# Side-chain choices in a minibinder for a Son of sevenless DH domain

A phenylalanine, with tyrosines nearby and charged residues on the flanks, marks a helical site on the DH domain of the Caenorhabditis elegans Son of sevenless homolog. All structures and outcomes here are model predictions, and experiments might show otherwise.

Target: TYESVAVDFLRDERRFIRELNRINVFRRRIESVAATDVDKQIVCNLFGNLTEIHDLALKIERTLEDAIELSDTQCIGMGIWEHGEAYEFDTYTFYIRRDGGEMNETRHATYVINDNIKALLESERFASLFQSGEHYLGSSLDGQSFRLAVQYVLPQLLHIPIFHIYQYHEYITRLHQLSSSEEDRRDLNDCRSAFERVVGCVSDM

Starting 78-residue minibinder: SRRALEKRLRVSRRRLRGHKQFVNIFKTAIAKIEALKAKFGEGDYDAVLDDMNDHLAYREEKVAQAADLVAEIEAELA

Computed backbone of the complex, before any changes:
Amino acid sequence: TYESVAVDFLRDERRFIRELNRINVFRRRIESVAATDVDKQIVCNLFGNLTEIHDLALKIERTLEDAIELSDTQCIGMGIWEHGEAYEFDTYTFYIRRDGGEMNETRHATYVINDNIKALLESERFASLFQSGEHYLGSSLDGQSFRLAVQYVLPQLLHIPIFHIYQYHEYITRLHQLSSSEEDRRDLNDCRSAFERVVGCVSDM
Amino acid sequence: SRRALEKRLRVSRRRLRGHKQFVNIFKTAIAKIEALKAKFGEGDYDAVLDDMNDHLAYREEKVAQAADLVAEIEAELA
């Protein structure tokens, strides 16, 4: 049903927000020791406009919560399309491009992420992150274990938003098929078109 | 319409490939961290491994769901 798809959409969006929160744990720790312009550039290259992605996810979560609360009104399309009219889906295009280049491919984003992880791991200024215990998701890691988390976990987490737009496309398509409201179907089509433009920025992996 | 289903199939196949890639990446990283834990014993690997296994489980669920959807669309186009 339309309602069950909306609940699934909200559940997955809440999961995505938790994933973004995990990235923010790394971001806060790394930023805390970034003193020079070079260090700050590594942070900027690594995380991009992730804050805008996070803010949009919180808005979408709220839209879904409100729509589910209004249970008899099929209005998700209008709620999500308000963000499209404000050009907020472009945050994903900017995240994928990273440095403003013309290469709108996952391979470019992967190169930028991997290159800056390497720079961070090799930097003497960031070395203090890896010499003492650090908190990670409520657990204290020793410095060596935190280094492994930065090396193997963080790069993977940073790829998650690149592919999240496919999930939006799936849910919008399913809701369109199930909606009996012509206004809702129209707004859902506009959302789908906007998401398809962003999907066009992601190459096959 | 048929054209709409074909577009949905292309997007759904890309989602499936993406989820499969994440599964492989997390499995590889988990194996590396487990090998370090077994070899050295030093450090607190459990929090990192728990987090990565949670991601793996979620992505494996998404692979199953995406594969089912692709199959449904393929059957409808047949």

Each round makes replacements in the parent, the best binder so far.

## Round 1

Binder Arg14 touches target Tyr166 and pairs with Asp204, Phe22 rests against target His159, Ile160 and Phe163, and loop residue Glu42 grazes the target. Would R14F+F22W+E42N be expected to raise or lower binding?

Lower it, most likely, so the parent stays. No reliable pose emerges. Tryptophan may be too bulky here, but no replacement is isolated.

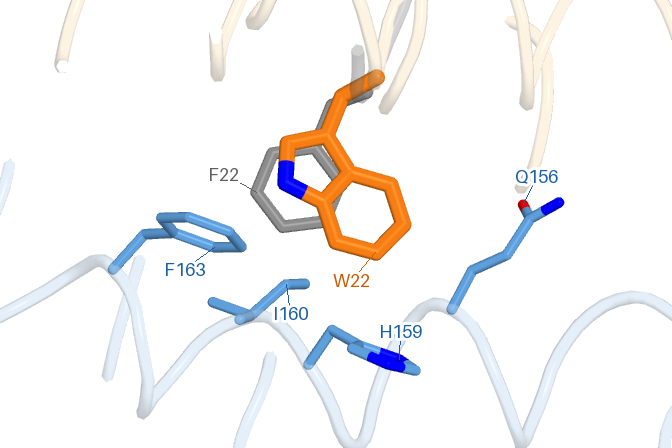
F22W (old side chain gray, new orange) with target His159, Ile160 and Phe163 (blue). Here and below, any dashes link polar atoms that lie close in one sampled model; the text follows the consensus of the predictions, so the two can differ.

## Round 2

Say we engineer D51K into helix 2, where Asp51 forms a salt bridge with target Arg22 and a hydrogen bond with Tyr136. Gain, loss, or no real change?

A predicted loss, and the parent stays. The binder's placement becomes uncertain, plausibly because lysine turns attraction to the arginine into repulsion.

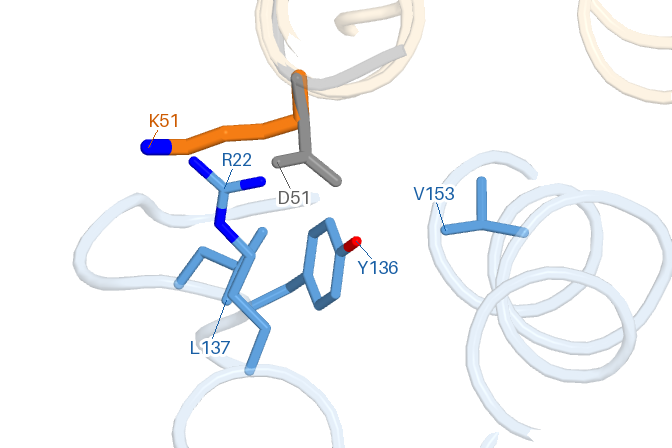
D51K with target Arg22, Tyr136 and Leu137.

## Round 3

Phe26, in binder helix 1, only brushes target Gln156. Is the F26I version a better binder than the parent?

Yes, it is predicted to be far better and becomes the parent. Ile26 settles against target Gln156 and the pose shifts: binder His19 gains target Tyr166 and Glu170, while Arg8, Val11 and Arg14 lose contacts. The smaller side chain probably lets the helix seat better.

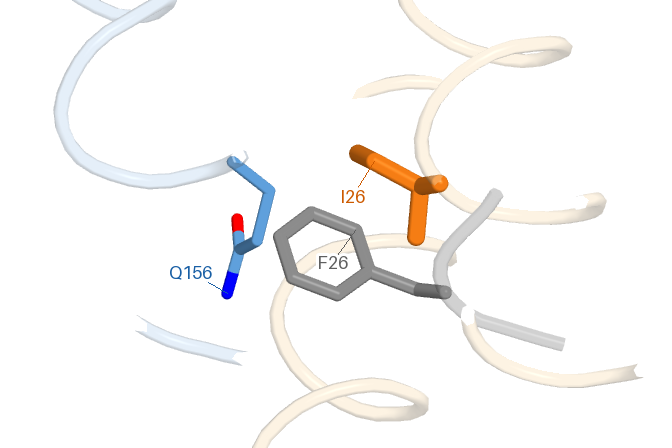
F26I with target Gln156.

## Round 4

In helix 1, Arg14 now lies against target Ser203, and Ile33 against target Tyr152. Would R14F+I33R be expected to raise or lower binding?

Lower it sharply, most likely, so the parent stays. Phe14 meets target Tyr166, Val199 and Ser203, and Arg33 still touches the tyrosine. These contacts do not explain the drop.

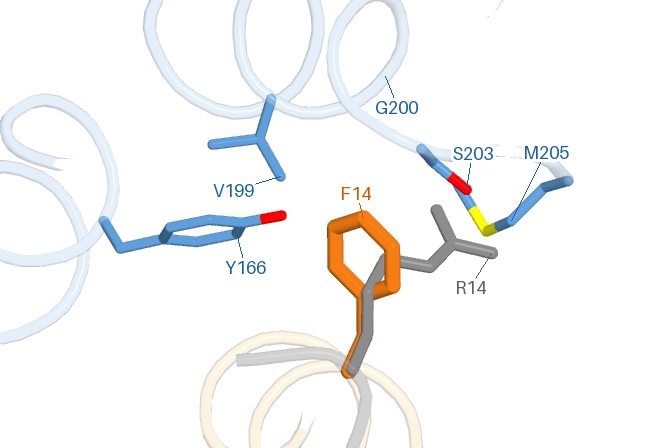
R14F with target Tyr166, Val199 and Ser203.

## Round 5

Say we engineer R14Q+I33V at those same positions, facing target Ser203 and Tyr152. Gain, loss, or no real change?

A predicted gain, and both are carried forward. Both contacts persist, and Gln14 adds a hydrogen bond to the backbone of target Val199. That bond or valine's smaller size could be responsible.

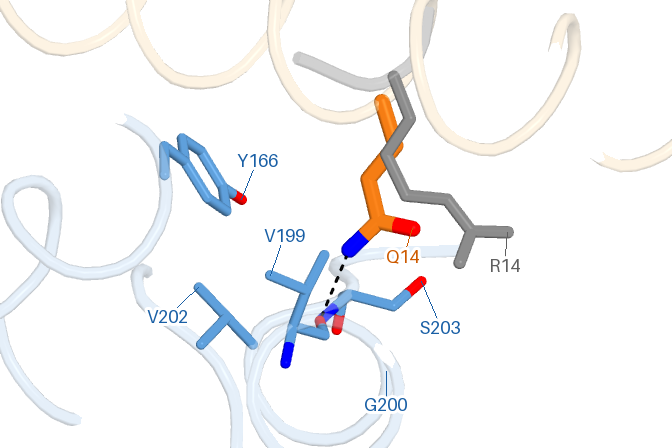
R14Q with target Val199, Gly200 and Ser203.

## Round 6

Binder Val33 touches target Tyr152. In helix 2, Asp44 meets target Leu141 and Ser145, while Arg59 touches target Ile160 and hydrogen-bonds to Gln167. Is V33A+D44P+R59V a better binder than the parent?

No, it is predicted to be far poorer and is dropped. Ala33 keeps the tyrosine and Pro44 meets target Leu148, but Val59 has no steady partner, and binder Arg15 loses its bridge to target Glu170. The lost polar bonds may contribute.

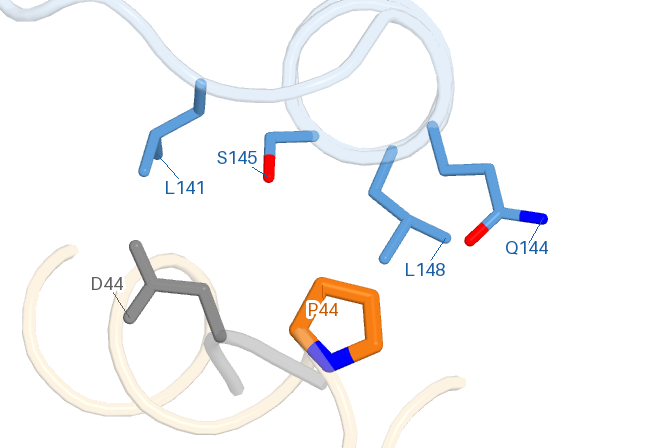
D44P with target Leu141, Ser145 and Leu148.

## Round 7

Binder Arg17 grazes target Asp204, Ile26 rests on target Gln156, and Tyr58 hydrogen-bonds to target Asp12 and Gln167. Would R17F+I26H+Y58E be expected to raise or lower binding?

Lower it greatly, most likely, so the parent stays. No dependable complex is modelled. Glu58 could repel target Asp12, though the other replacements may share the blame.

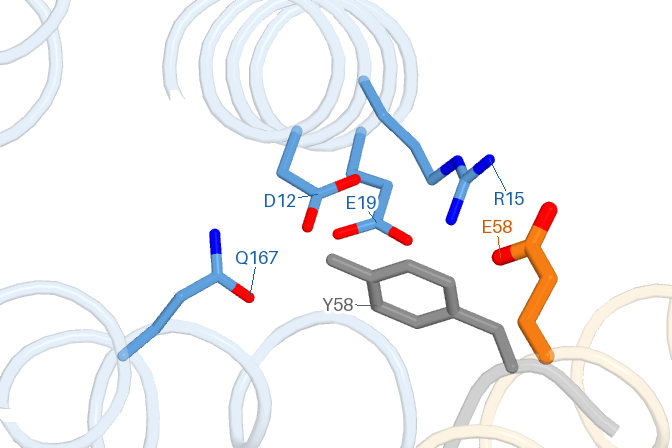
Y58E with target Asp12, Arg15 and Gln167.

## Round 8

Say we engineer G43A into the binder's loop, where Gly43 has no lasting target contact. Gain, loss, or no real change?

No real change is predicted, and the parent stays. Ala43 also finds no partner, which probably explains the tolerance, although some contacts lapse elsewhere.

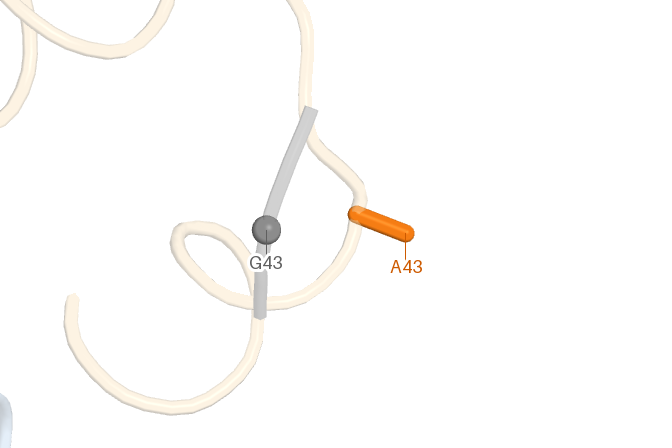
G43A, with the parent laid onto the new pose and no target residue near enough to draw.

## Round 9

In helix 2, Tyr45 leans on target Leu148, while His55 touches target Ile160 and hydrogen-bonds to Gln156. Is Y45Q+H55F a better binder than the parent?

No, it is predicted to be poorer and is dropped. Gln45 hardly reaches the leucine, and Phe55 keeps its neighbours but cannot form the hydrogen bond. That missing bond is a plausible cause.

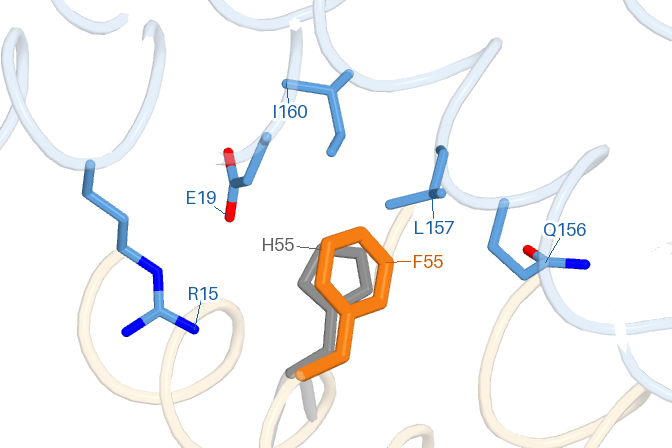
H55F with target Gln156 and Ile160.

## Round 10

Met52, in helix 2, nestles against target Tyr152 and Gln156. Would M52W be expected to raise or lower binding?

Lower it substantially, most likely, so the parent stays. No convincing pose is found, suggesting that a rigid indole cannot fit where flexible methionine does.

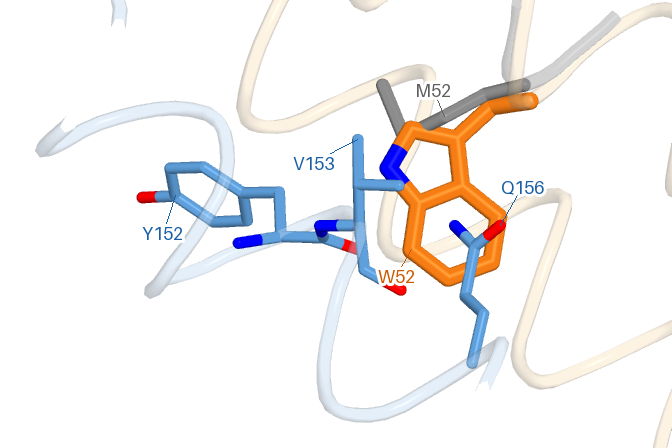
M52W laid onto the parent's pose, with target Tyr152, Val153 and Gln156.

## Round 11

Binder Lys32, Val33 and Met52 all touch target Tyr152, and the methionine also meets Gln156. Say we engineer K32E+V33I+M52R. Gain, loss, or no real change?

A large predicted loss, and the parent stays. Ile33 keeps the tyrosine, Glu32 hydrogen-bonds to it, and Arg52 hydrogen-bonds to target Gln156. However, Arg52 sits near target Arg22, and repulsion may outweigh the new bonds.

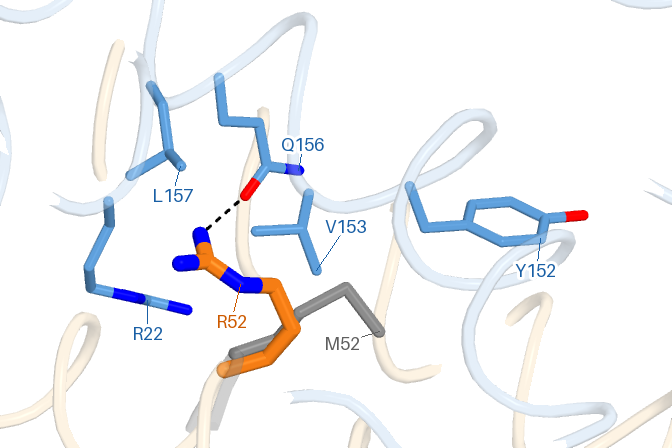
M52R with target Arg22, Val153 and Gln156.

## Round 12

Binder Tyr45 lies against target Leu148. Is the Y45E version a better binder than the parent?

No, they are predicted to be on par, so the parent stays. Glu45 only skims the leucine, suggesting that this contact is dispensable and pointing toward H55F as the trouble in round 9.

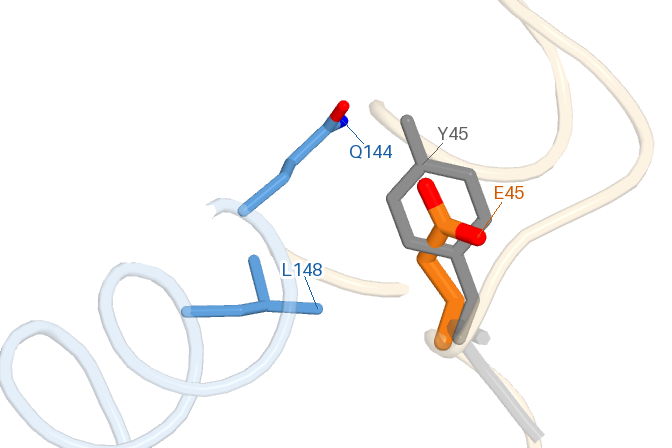
Y45E with target Gln144 and Leu148.

## Round 13

Binder Val11 grazes target His169 and Val199, while Tyr58 bonds to target Asp12 and Gln167 and touches Arg15. Would V11W+Y58H be expected to raise or lower binding?

Neither; binding is likely unchanged, and the parent stays. Trp11 covers target His169, Glu196 and Val199, while His58 keeps only the arginine. A gain and a loss may cancel.

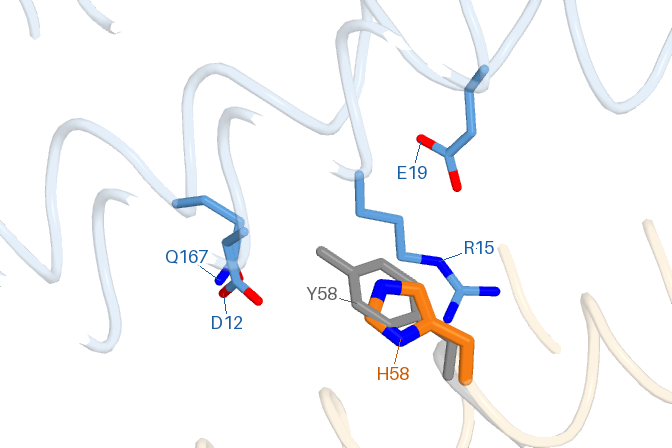
Y58H with target Asp12, Arg15 and Gln167.

## Round 14

In helix 1, Arg8 brushes target Gln177 and Leu36 touches target Tyr152. Binder Arg15 lies on target Tyr166, hydrogen-bonds to His169 and pairs with Glu170. Say we engineer R8L+R15I+L36N. Gain, loss, or no real change?

A predicted gain, and all three are carried forward. Leu8 meets target Thr173, Asn36 keeps its tyrosine, and Ile15 retains the arginine's neighbours without the polar bonds. Compact nonpolar side chains may suit the start of this helix, though no replacement is tested alone.

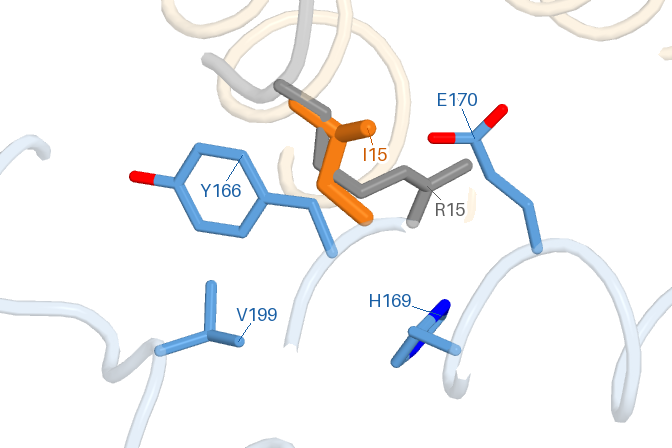
R15I with target Tyr166, His169 and Glu170.

## Round 15

Binder Gln14 hydrogen-bonds to the backbone of target Val199, and Lys39 to target Tyr152. Is Q14R+K39E a better binder than the parent?

No, they are predicted to be on par, so the parent stays. Both bonds vanish, but Arg14 still touches the valine and the binder's loop gains target Ser145, perhaps compensating. Glutamine therefore seems inessential here.

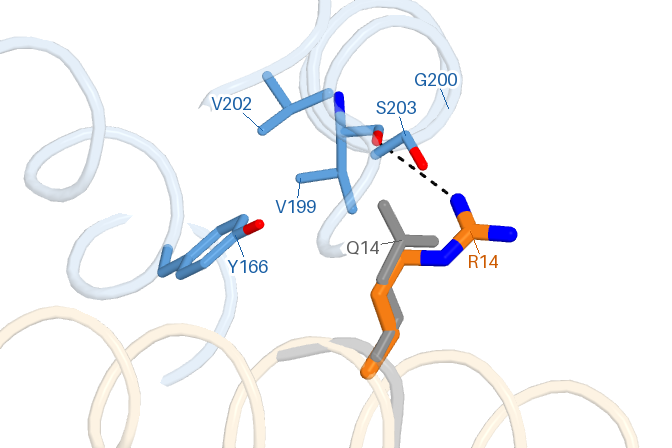
Q14R with target Val199, Gly200 and Ser203.

## Round 16

Binder Val11 now touches target His169 and Glu196, while Ala47 in helix 2 has no steady partner. Would V11N+A47K be expected to raise or lower binding?

Neither, most likely, and the parent stays. Asn11 hydrogen-bonds to target Glu196, and Lys47 to target Ser139 and the Ser140 backbone. Such bonds may merely replace those made with water.

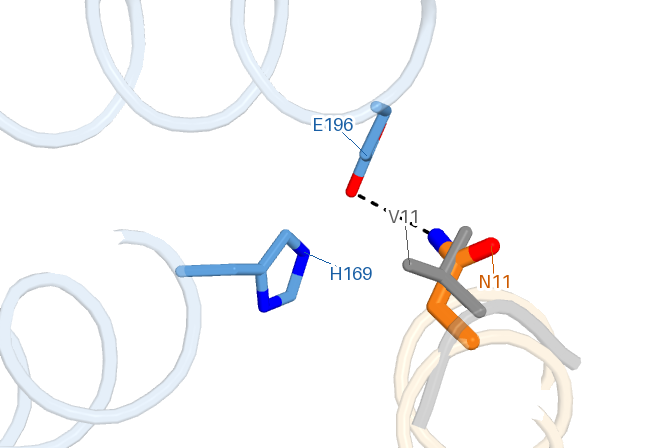
V11N with target His169 and Glu196.

## What this target wants

The best design comes from round 14, carries R8L+R14Q+R15I+F26I+I33V+L36N, and is predicted to bind far better than the start.

Its sequence: SRRALEKLLRVSRQILRGHKQFVNIIKTAIAKVEANKAKFGEGDYDAVLDDMNDHLAYREEKVAQAADLVAEIEAELA

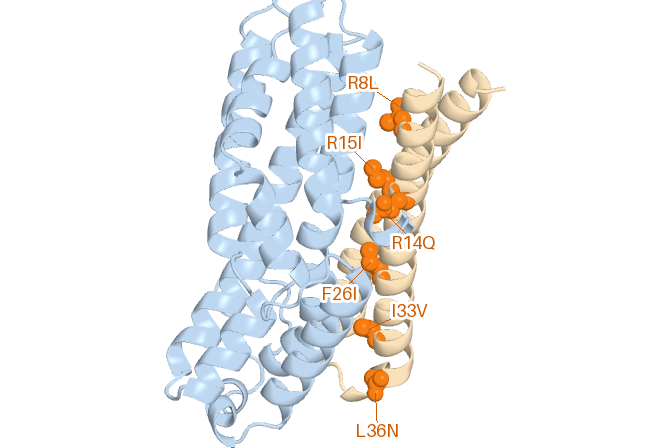
The final complex, with the target pale blue, the binder pale orange and side chains that differ from the start as orange spheres.

Along binder helix 1, the predictions favor moderately sized nonpolar side chains. The clearest case is isoleucine over phenylalanine at 26, perhaps for fit, since its contact with target Gln156 lapses in the best design. Phe22 and Ile25 cover target His159 and Phe163, and Val33 lies against target Tyr152. Leu8 and Ile15 face the target stretch from Tyr166 to Thr173, although they, like Val33, are supported only in combination.

On helix 2, the predictions favor keeping polar partners: Asp51 for target Arg22 and, less certainly, His55 for target Gln156, Tyr58 for target Asp12, and Arg59 for target Glu19 and Gln167. Methionine is the preferred residue tried at 52, while positions 11, 43, 45 and 47 appear tolerant.

The predictions argue against positive charge near target Arg22 and bulky rings at binder positions 26 and 52. Extra contacts alone do not reliably improve predicted binding.